Researcher: The target is an acetyltransferase, with this sequence: MIINNIKKKLYLHRCKRVAKQCGDNLKVNGESYVTPNTILGNNVNFNGMKIQGFGNVVIGDNFHSGIDCMIITSIHNYDNGNAIPYDDTVISKDVIIEDNVWLGNRVIILPGVKISEGAIIQAGSVVVNDIEKCAIVGGHPAKTFKYRDIEHYEKLKKEKKFH

The starting design is a 73-residue minibinder: MEEEEGYSEEIKEEDRMRPQIVDAYGRLFELLFKGEPDKISEKDKKIIARAKKKYPDLYEDLMEEYEKEKAKL

Structure prediction before any mutation:
């Protein structure tokens, strides 16, 4: 539909005006929100990404997200404050996503996580810990259950075969 | 001072593109595509007039995309 391309332009402008830095070829196919502490590399693709909180978010090149994804960088101070279930203070932690990462639909990334290059996060996962290079992870909490074929991945990366 | 760490300053309200601007442009271009631009509400006309002054690149980009899509019909 012609209106769909108009909406994509609107989503794109919203993200570019807010992000701290943005590389080339950003595509935003679904309504998405970033923060002023967000740095985006080249060829980043959001089908529906909500970034929130006060922590820094760095997303590398050739990143792809599915719909309804979320990156959370802040959490209430539940264990080092003066009230239950938490006090008025907030703990913020950075999220770092390296190049060539793919998030399935409805993935949630929690504060302080580093996702290494080439990782694939299965749809519906909640990422609570760092993810290794080229790991394929799933679940809540997300755990590695497979790895990419490393030789094939490195060949395509060397040949710059990015979608 | 130290509040600038991580999320040091929220985007100033004046720098944020408000959702109502996105919605108003959406409605405008739907009407344009239908050949009914005169049906735009007075509320949306005012929102768009202000948005054109603040974000002139946005309007130009949207119009360019609209013309490309219209030409396919």
């Amino acid at each position: 539909m012609i209106i769909n391309n108009i909406k994509k332009k609107l989503y794109l402008h919203r993200c570019k005006r807010v992000a701290k830095q943005c590389g080339d070829n950003l595509k935003v196919n679904g309504e998405s929100y970033v923060t002023p502490n967000t740095i985006l590399g080249n060829n980043v693709n959001f089908n529906g990404m909500k970034i929130q909180g006060f922590g820094n978010v760095v997303i590398g090149d050739n990143f792809h997200s599915g719909i309804d994804c979320m990156i959370i960088t802040s959490i209430h101070n539940y264990d080092n404050g003066n009230a239950i279930p938490y006090d008025d203070t907030v703990i913020s932690k950075d999220v770092i996503i390296e190049d060539n990462v793919w998030l399935g639909n409805r993935v949630i990334i929690l504060p302080g996580v580093k996702i290494s290059e080439g990782a694939i996060i299965q749809a519906g996962s909640v990422v609570v810990n760092d993810i290794e290079k080229c790991a394929i992870v799933g679940g809540h909490p997300a755990k590695t259950f497979k790895y990419r074929d490393i030789e094939h991945y490195e060949k395509l990366k060397k040949e710059k075969k990015f979608h | 001072m130290e509040e600038e760490e991580g999320y040091s300053e929220e985007i100033k309200e004046e720098d944020r593109m408000r959702p109502q601007i996105v919605d108003a442009y959406g409605r405008l271009f739907e009407l344009l595509f239908k050949g009914e631009p005169d049906k735009i509400s007075e509320k949306d006309k005012k929102i768009i007039a202000r948005a054109k002054k603040k974000y002139p690149d946005l309007y130009e980009d949207l119009m360019e995309e609209y013309e490309k899509e219209k030409a396919k019909l």

What is the site like?

Modeller: It spans a helical stretch near the target's N-terminus, mixing hydrophobic and basic side chains, plus nearby strands and loops. Every structure and outcome here is computed, with nothing measured in a lab. The starting binder has no reliable predicted placement.

Researcher: What does Gly26Val/Ala51Met do to the binder?

Modeller: It ranks higher and becomes the current lead. Val26, in the first helix, rests against target Lys7, while Met51 makes no consistent contact. Replacing flexible glycine may steady the helix, though neither mutation is tested alone.

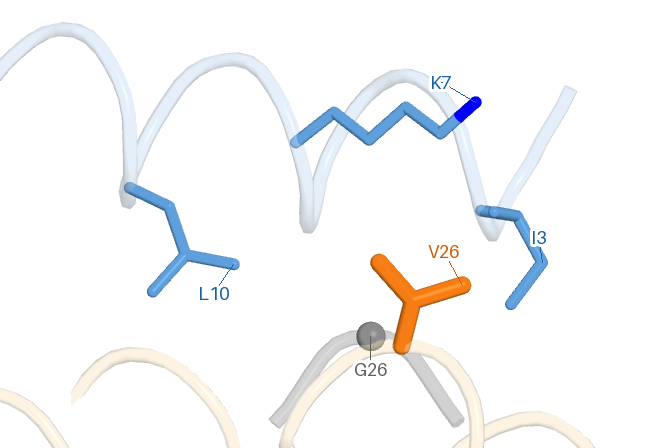
Gly26Val near target Ile3, Lys7 and Leu10, with the old side chain gray, the new one orange and the target blue. These views use one predicted model apiece and draw its polar contacts as dashes; a bond that most other predictions lack is treated as absent in the text.

Researcher: And Leu58Tyr/Tyr66Met, in the third helix?

Modeller: That ranks far lower. Leu58 lies against target Leu10 and His13, and Tyr66 grazes target Ile6, but the variant has no dependable placement. Tyrosine may fit the leucine's space poorly.

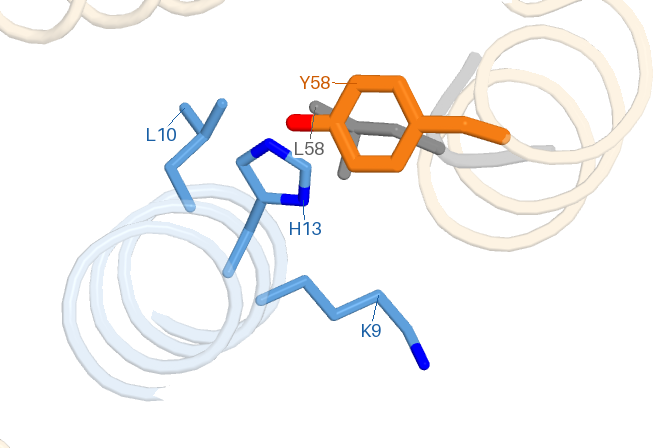
Leu58Tyr overlaid on the earlier pose, near target Lys9, Leu10 and His13.

Researcher: What about Met1Trp/Glu5Phe/Tyr25Leu/Phe29Met?

Modeller: Predicted binding weakens sharply, with no clear pose. Met1 and Glu5 offer little contact to lose, whereas Tyr25 covers target Leu10 and Phe29 covers target Ile6. Losing those rings is a plausible cause.

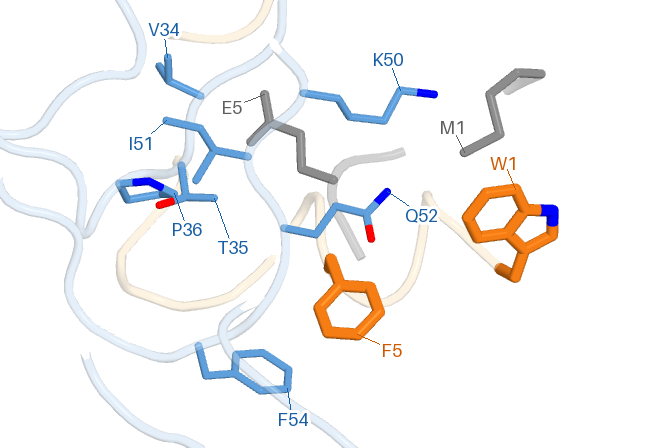
Glu5Phe and Met1Trp overlaid on the earlier pose, near target Lys50, Gln52 and Phe54.

Researcher: How does Glu5Asn/Leu62Gly fare?

Modeller: Much lower in rank, and its placement is uncertain. Glu5 only brushes target Gln52, but Leu62 sits against target Ile6, Lys9 and Leu10. Glycine probably leaves a gap and loosens the third helix.

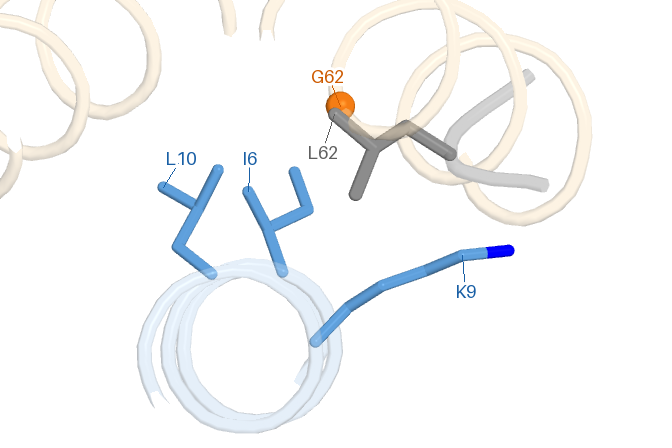
Leu62Gly beside target Ile6, Lys9 and Leu10.

Researcher: And Glu5Ile/Tyr55Phe?

Modeller: The pair is predicted to weaken binding. Ile5 has no stable contact. At loop position 55, phenylalanine still meets target His13 and Arg17, but lacks the hydroxyl and loses the hydrogen bond to Arg17, which may explain the drop.

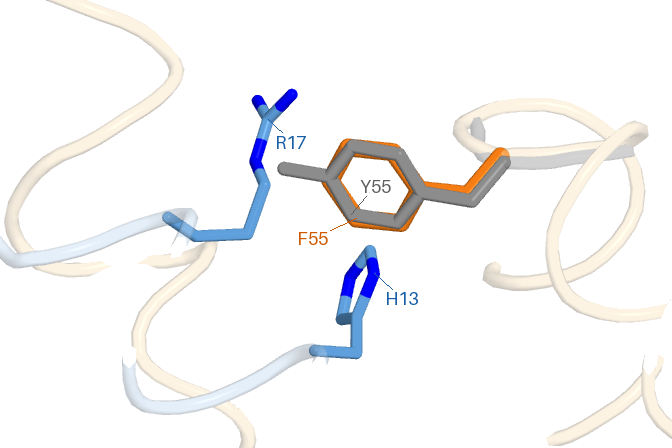
Tyr55Phe beside target His13 and Arg17.

Researcher: What comes of Gly6Ala/Glu69Leu?

Modeller: It ranks far lower. Gly6 skims target Gly53 and Glu69 leans on target Ile2, while the variant has no trustworthy pose. Such modest contacts don't explain the fall.

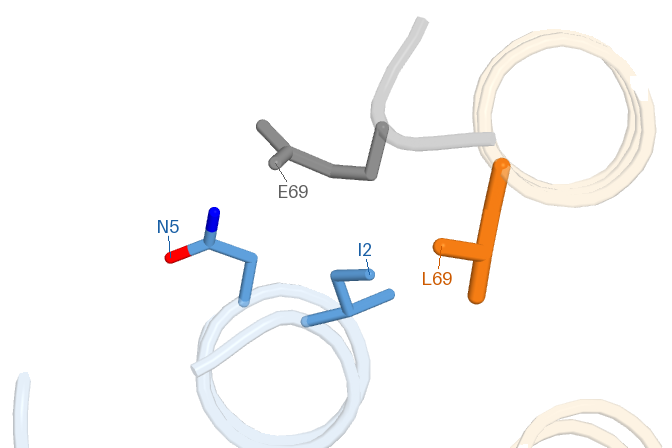
Glu69Leu overlaid on the earlier pose, near target Ile2 and Asn5.

Researcher: And Asp15Glu/Glu69Phe?

Modeller: This ranks lower. Phe69 keeps the contact with target Ile2, and Glu15, like Asp15, only grazes target Arg14. The binder shifts, bringing its own Arg18 close to that arginine, so charge repulsion may contribute.

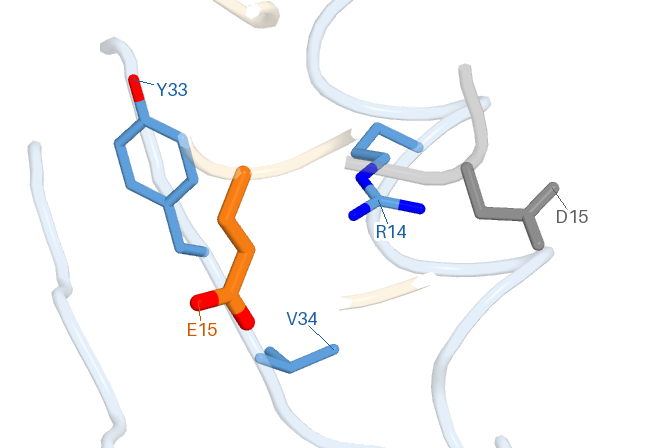
Asp15Glu near target Arg14, Tyr33 and Val34, with the old binder overlaid on the new pose.

Researcher: What about Met1Tyr/Glu4Phe, in the N-terminal loop?

Modeller: It is predicted to strengthen binding and becomes the current lead. Neither old residue has a lasting contact. Now Tyr1 meets target Gln52, and Phe4 nestles among target Gly53, Phe54, Ser74, His76 and Val90, with a backbone hydrogen bond to Gly53. The ring seems to anchor the loop on a partly hydrophobic patch.

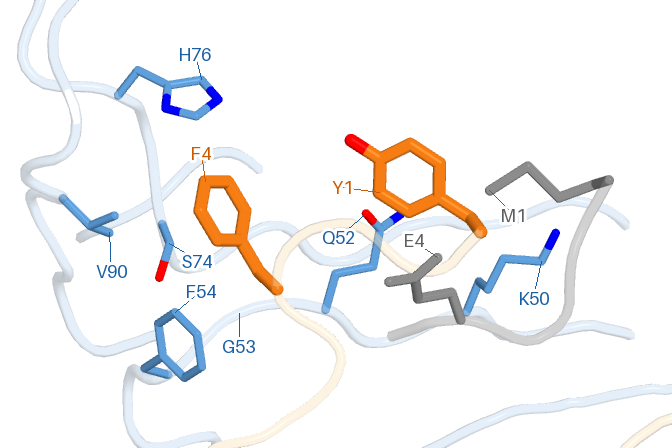
Glu4Phe and Met1Tyr near target Gln52, Phe54, His76 and Val90, with the old binder overlaid on the new pose.

Researcher: And Phe4Leu/Asp61Tyr?

Modeller: The ranking falls steeply. Tyr61 packs against and hydrogen-bonds to target Lys9, which Asp61 scarcely reaches. However, Leu4 only skims the phenylalanine's patch and loses the backbone bond, suggesting that hydrophobicity alone is insufficient there.

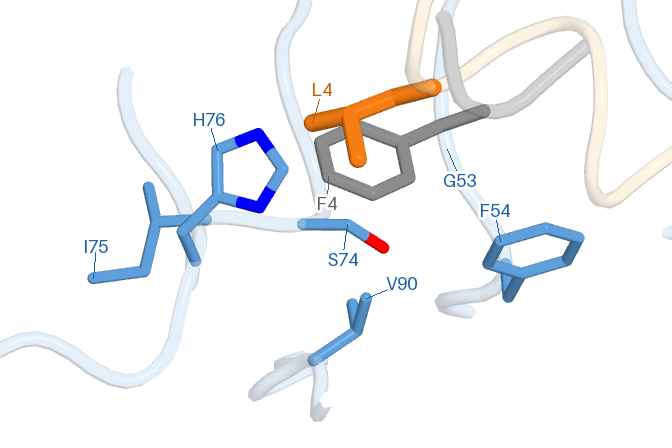
Phe4Leu near target Gly53, Phe54, His76 and Val90.

Researcher: How about Phe4Thr/Lys70Phe?

Modeller: It ranks far below the current lead. Thr4 retains just a light touch on target Phe54, and position 70 loses its faint contact with target Ile2. Threonine is probably too small to replace the ring.

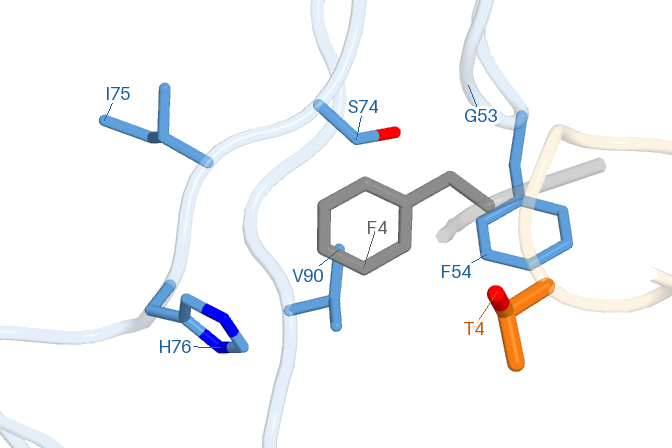
Phe4Thr near target Gly53, Phe54, His76 and Val90.

Researcher: And Met17Thr/Leu58His?

Modeller: Predicted binding is much weaker, and the pose moves. Met17, in the first helix, contacts target Leu10, His13 and Arg14, but Thr17 holds none of them. His58 keeps target His13 and loses Leu10. Both mutations strip nonpolar cover from that leucine, a likely cost.

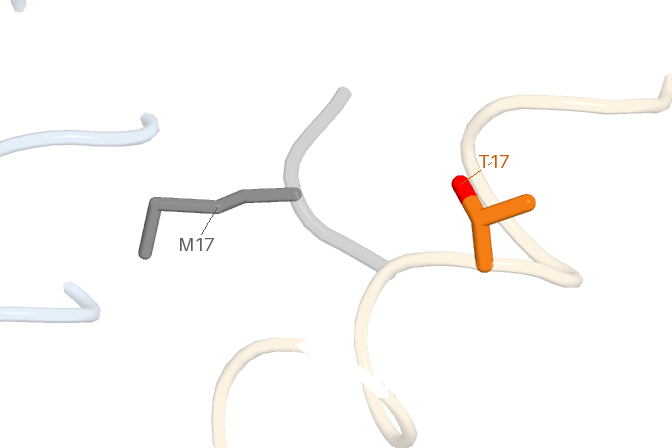
Met17Thr, with the old binder overlaid on the new pose and no target residue close enough to draw.

Researcher: What does Glu14Met/Arg18Tyr do in the first helix?

Modeller: It ranks higher, giving a new current lead. Met14 lies along target Arg14 and Arg17, where Glu14 has no regular contact. Arg18 only brushes target Arg14, whereas Tyr18 packs against it and Leu10, hydrogen-bonding to His13 and the Arg14 backbone. The binder shifts, its Met17 loses contacts, and its Glu10 forms a salt bridge with target Arg17. Covering the arginines' hydrocarbon stems while removing a positive charge plausibly helps.

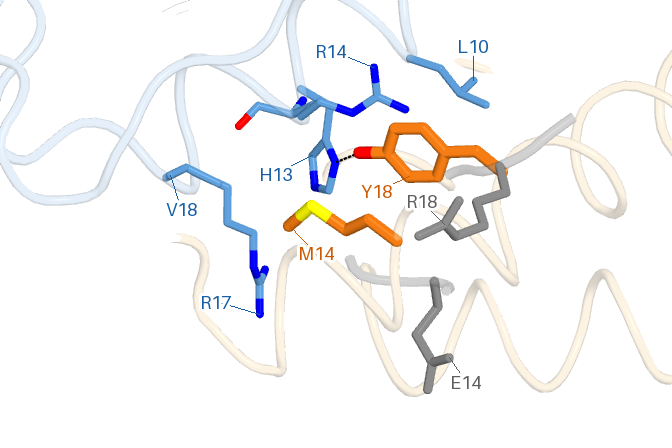
Arg18Tyr and Glu14Met near target Leu10, His13, Arg14 and Arg17, with the old binder overlaid on the new pose.

Researcher: And Phe29Tyr/Lys54Arg?

Modeller: The rank is about the same, so the current lead stays. Either ring at 29 covers target Ile2 and Ile6. Arg54 puts positive charge near target Arg17, which Lys54 hardly touches, with no evident net cost.

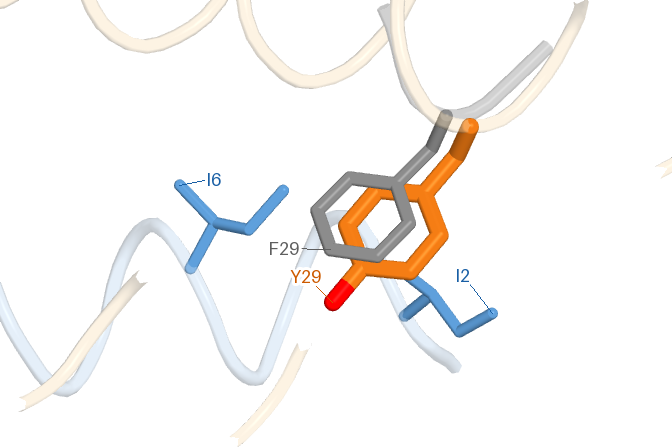
Phe29Tyr beside target Ile2 and Ile6.

Researcher: What about Met14Ile/Leu62Ser?

Modeller: That is predicted to weaken binding greatly. The pose changes, and Ile14 trades target Arg14 for Val18 while keeping Arg17. Small, polar Ser62 only grazes target Ile6 and Leu10. Together with the glycine variant, this suggests position 62 needs hydrophobic bulk.

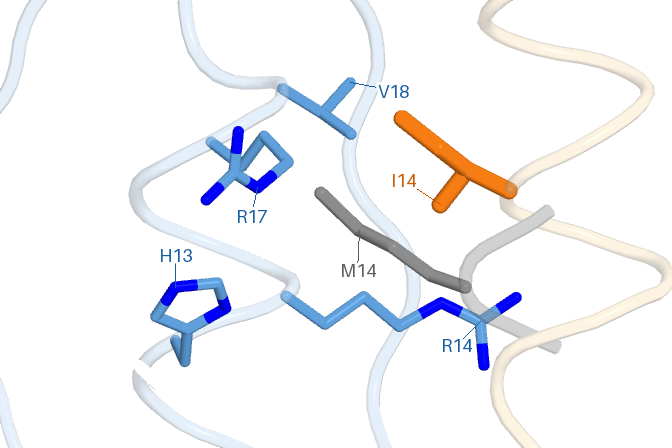
Met14Ile near target Arg14, Arg17 and Val18.

Researcher: And Glu2Gln/Glu69Lys?

Modeller: It ranks level with the current lead and isn't kept. Gln2 gains a faint contact with target Gln52, while position 69 loosens against target Ile2. Both positions look peripheral.

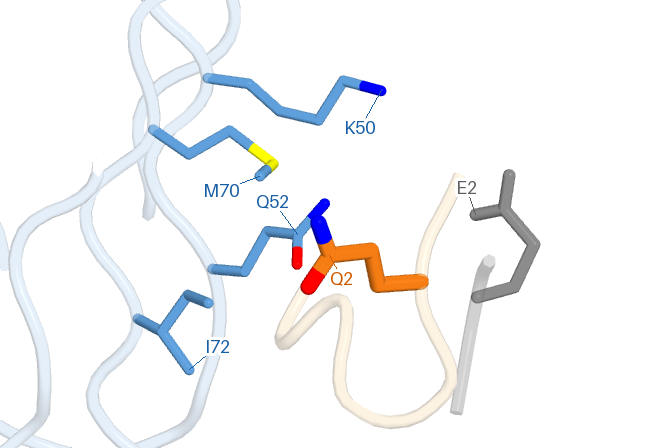
Glu2Gln near target Lys50 and Gln52.

Researcher: How does Phe4Tyr/Phe33His compare?

Modeller: There is little change in rank, so the current lead stands. The pose shifts, and Tyr4 leaves the phenylalanine's patch for target Pro36 and Asn37, hydrogen-bonding to the latter. That alternative foothold may compensate. Neither residue at binder position 33 engages the target steadily.

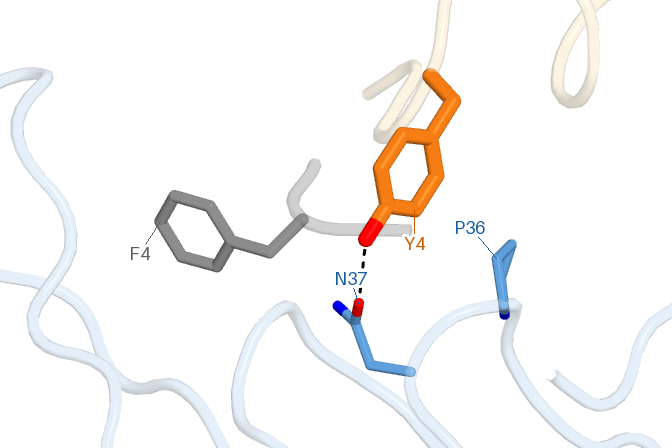
Phe4Tyr near target Pro36 and Asn37, with the old binder overlaid on the new pose.

Researcher: And Tyr1Met/Gly6Glu/Val22Tyr/Phe33Tyr?

Modeller: This ranks higher and is carried forward. In the first helix, Val22 reaches target Ile3 and Lys7, while the larger Tyr22 adds Ile6 and Leu10. Met1 settles against target Tyr33 and Lys50, improving on Tyr1's light contacts. Binder Glu6 and Tyr33 make only glancing contacts. Broader hydrophobic coverage may help, but no single mutation can take the credit.

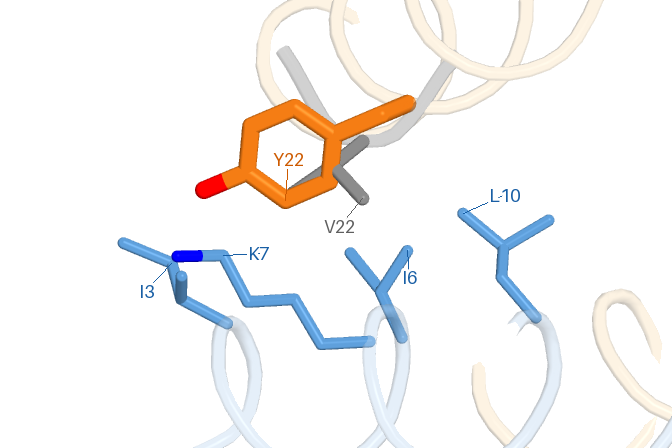
Val22Tyr beside target Ile3, Ile6, Lys7 and Leu10.

Researcher: Which design is best overall?

Modeller: That last variant, which ranks far above the start and has a confidently predicted interface. It carries Glu4Phe/Gly6Glu/Glu14Met/Arg18Tyr/Val22Tyr/Gly26Val/Phe33Tyr/Ala51Met, with methionine restored at position 1.

Its sequence is: MEEFEEYSEEIKEMDRMYPQIYDAYVRLFELLYKGEPDKISEKDKKIIARMKKKYPDLYEDLMEEYEKEKAKL

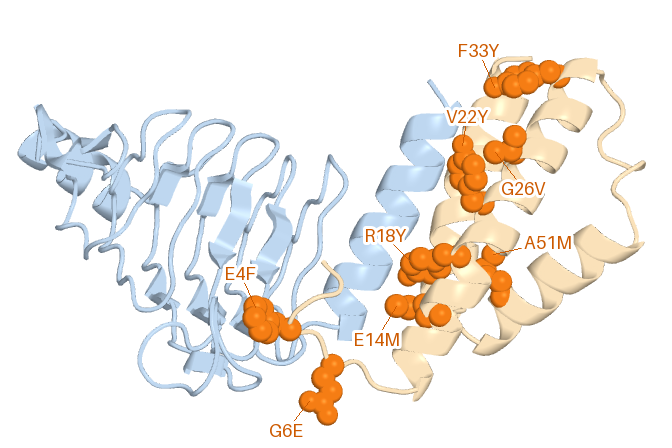
The final complex, with the target pale blue, the binder pale orange and side chains differing from the start as orange spheres.

Researcher: So what does this target want from a binder?

Modeller: The predictions favor hydrophobic cover for the target's Ile2, Ile3, Ile6 and Leu10, supplied by aromatic rings at binder positions 18, 22 and 29 and leucines at 58 and 62. They also favor an aromatic residue at binder position 4, with phenylalanine reaching target Phe54, His76 and Val90.

Around target His13, Arg14 and Arg17, the preferred design packs its Met14, Tyr18 and Tyr55, and adds salt bridges from its Glu10 and Asp15.

Avoid small residues at binder position 62, tyrosine or histidine at 58, and leucine or threonine at 4. Because every variant combines mutations, these preferences remain inferences about predicted binding.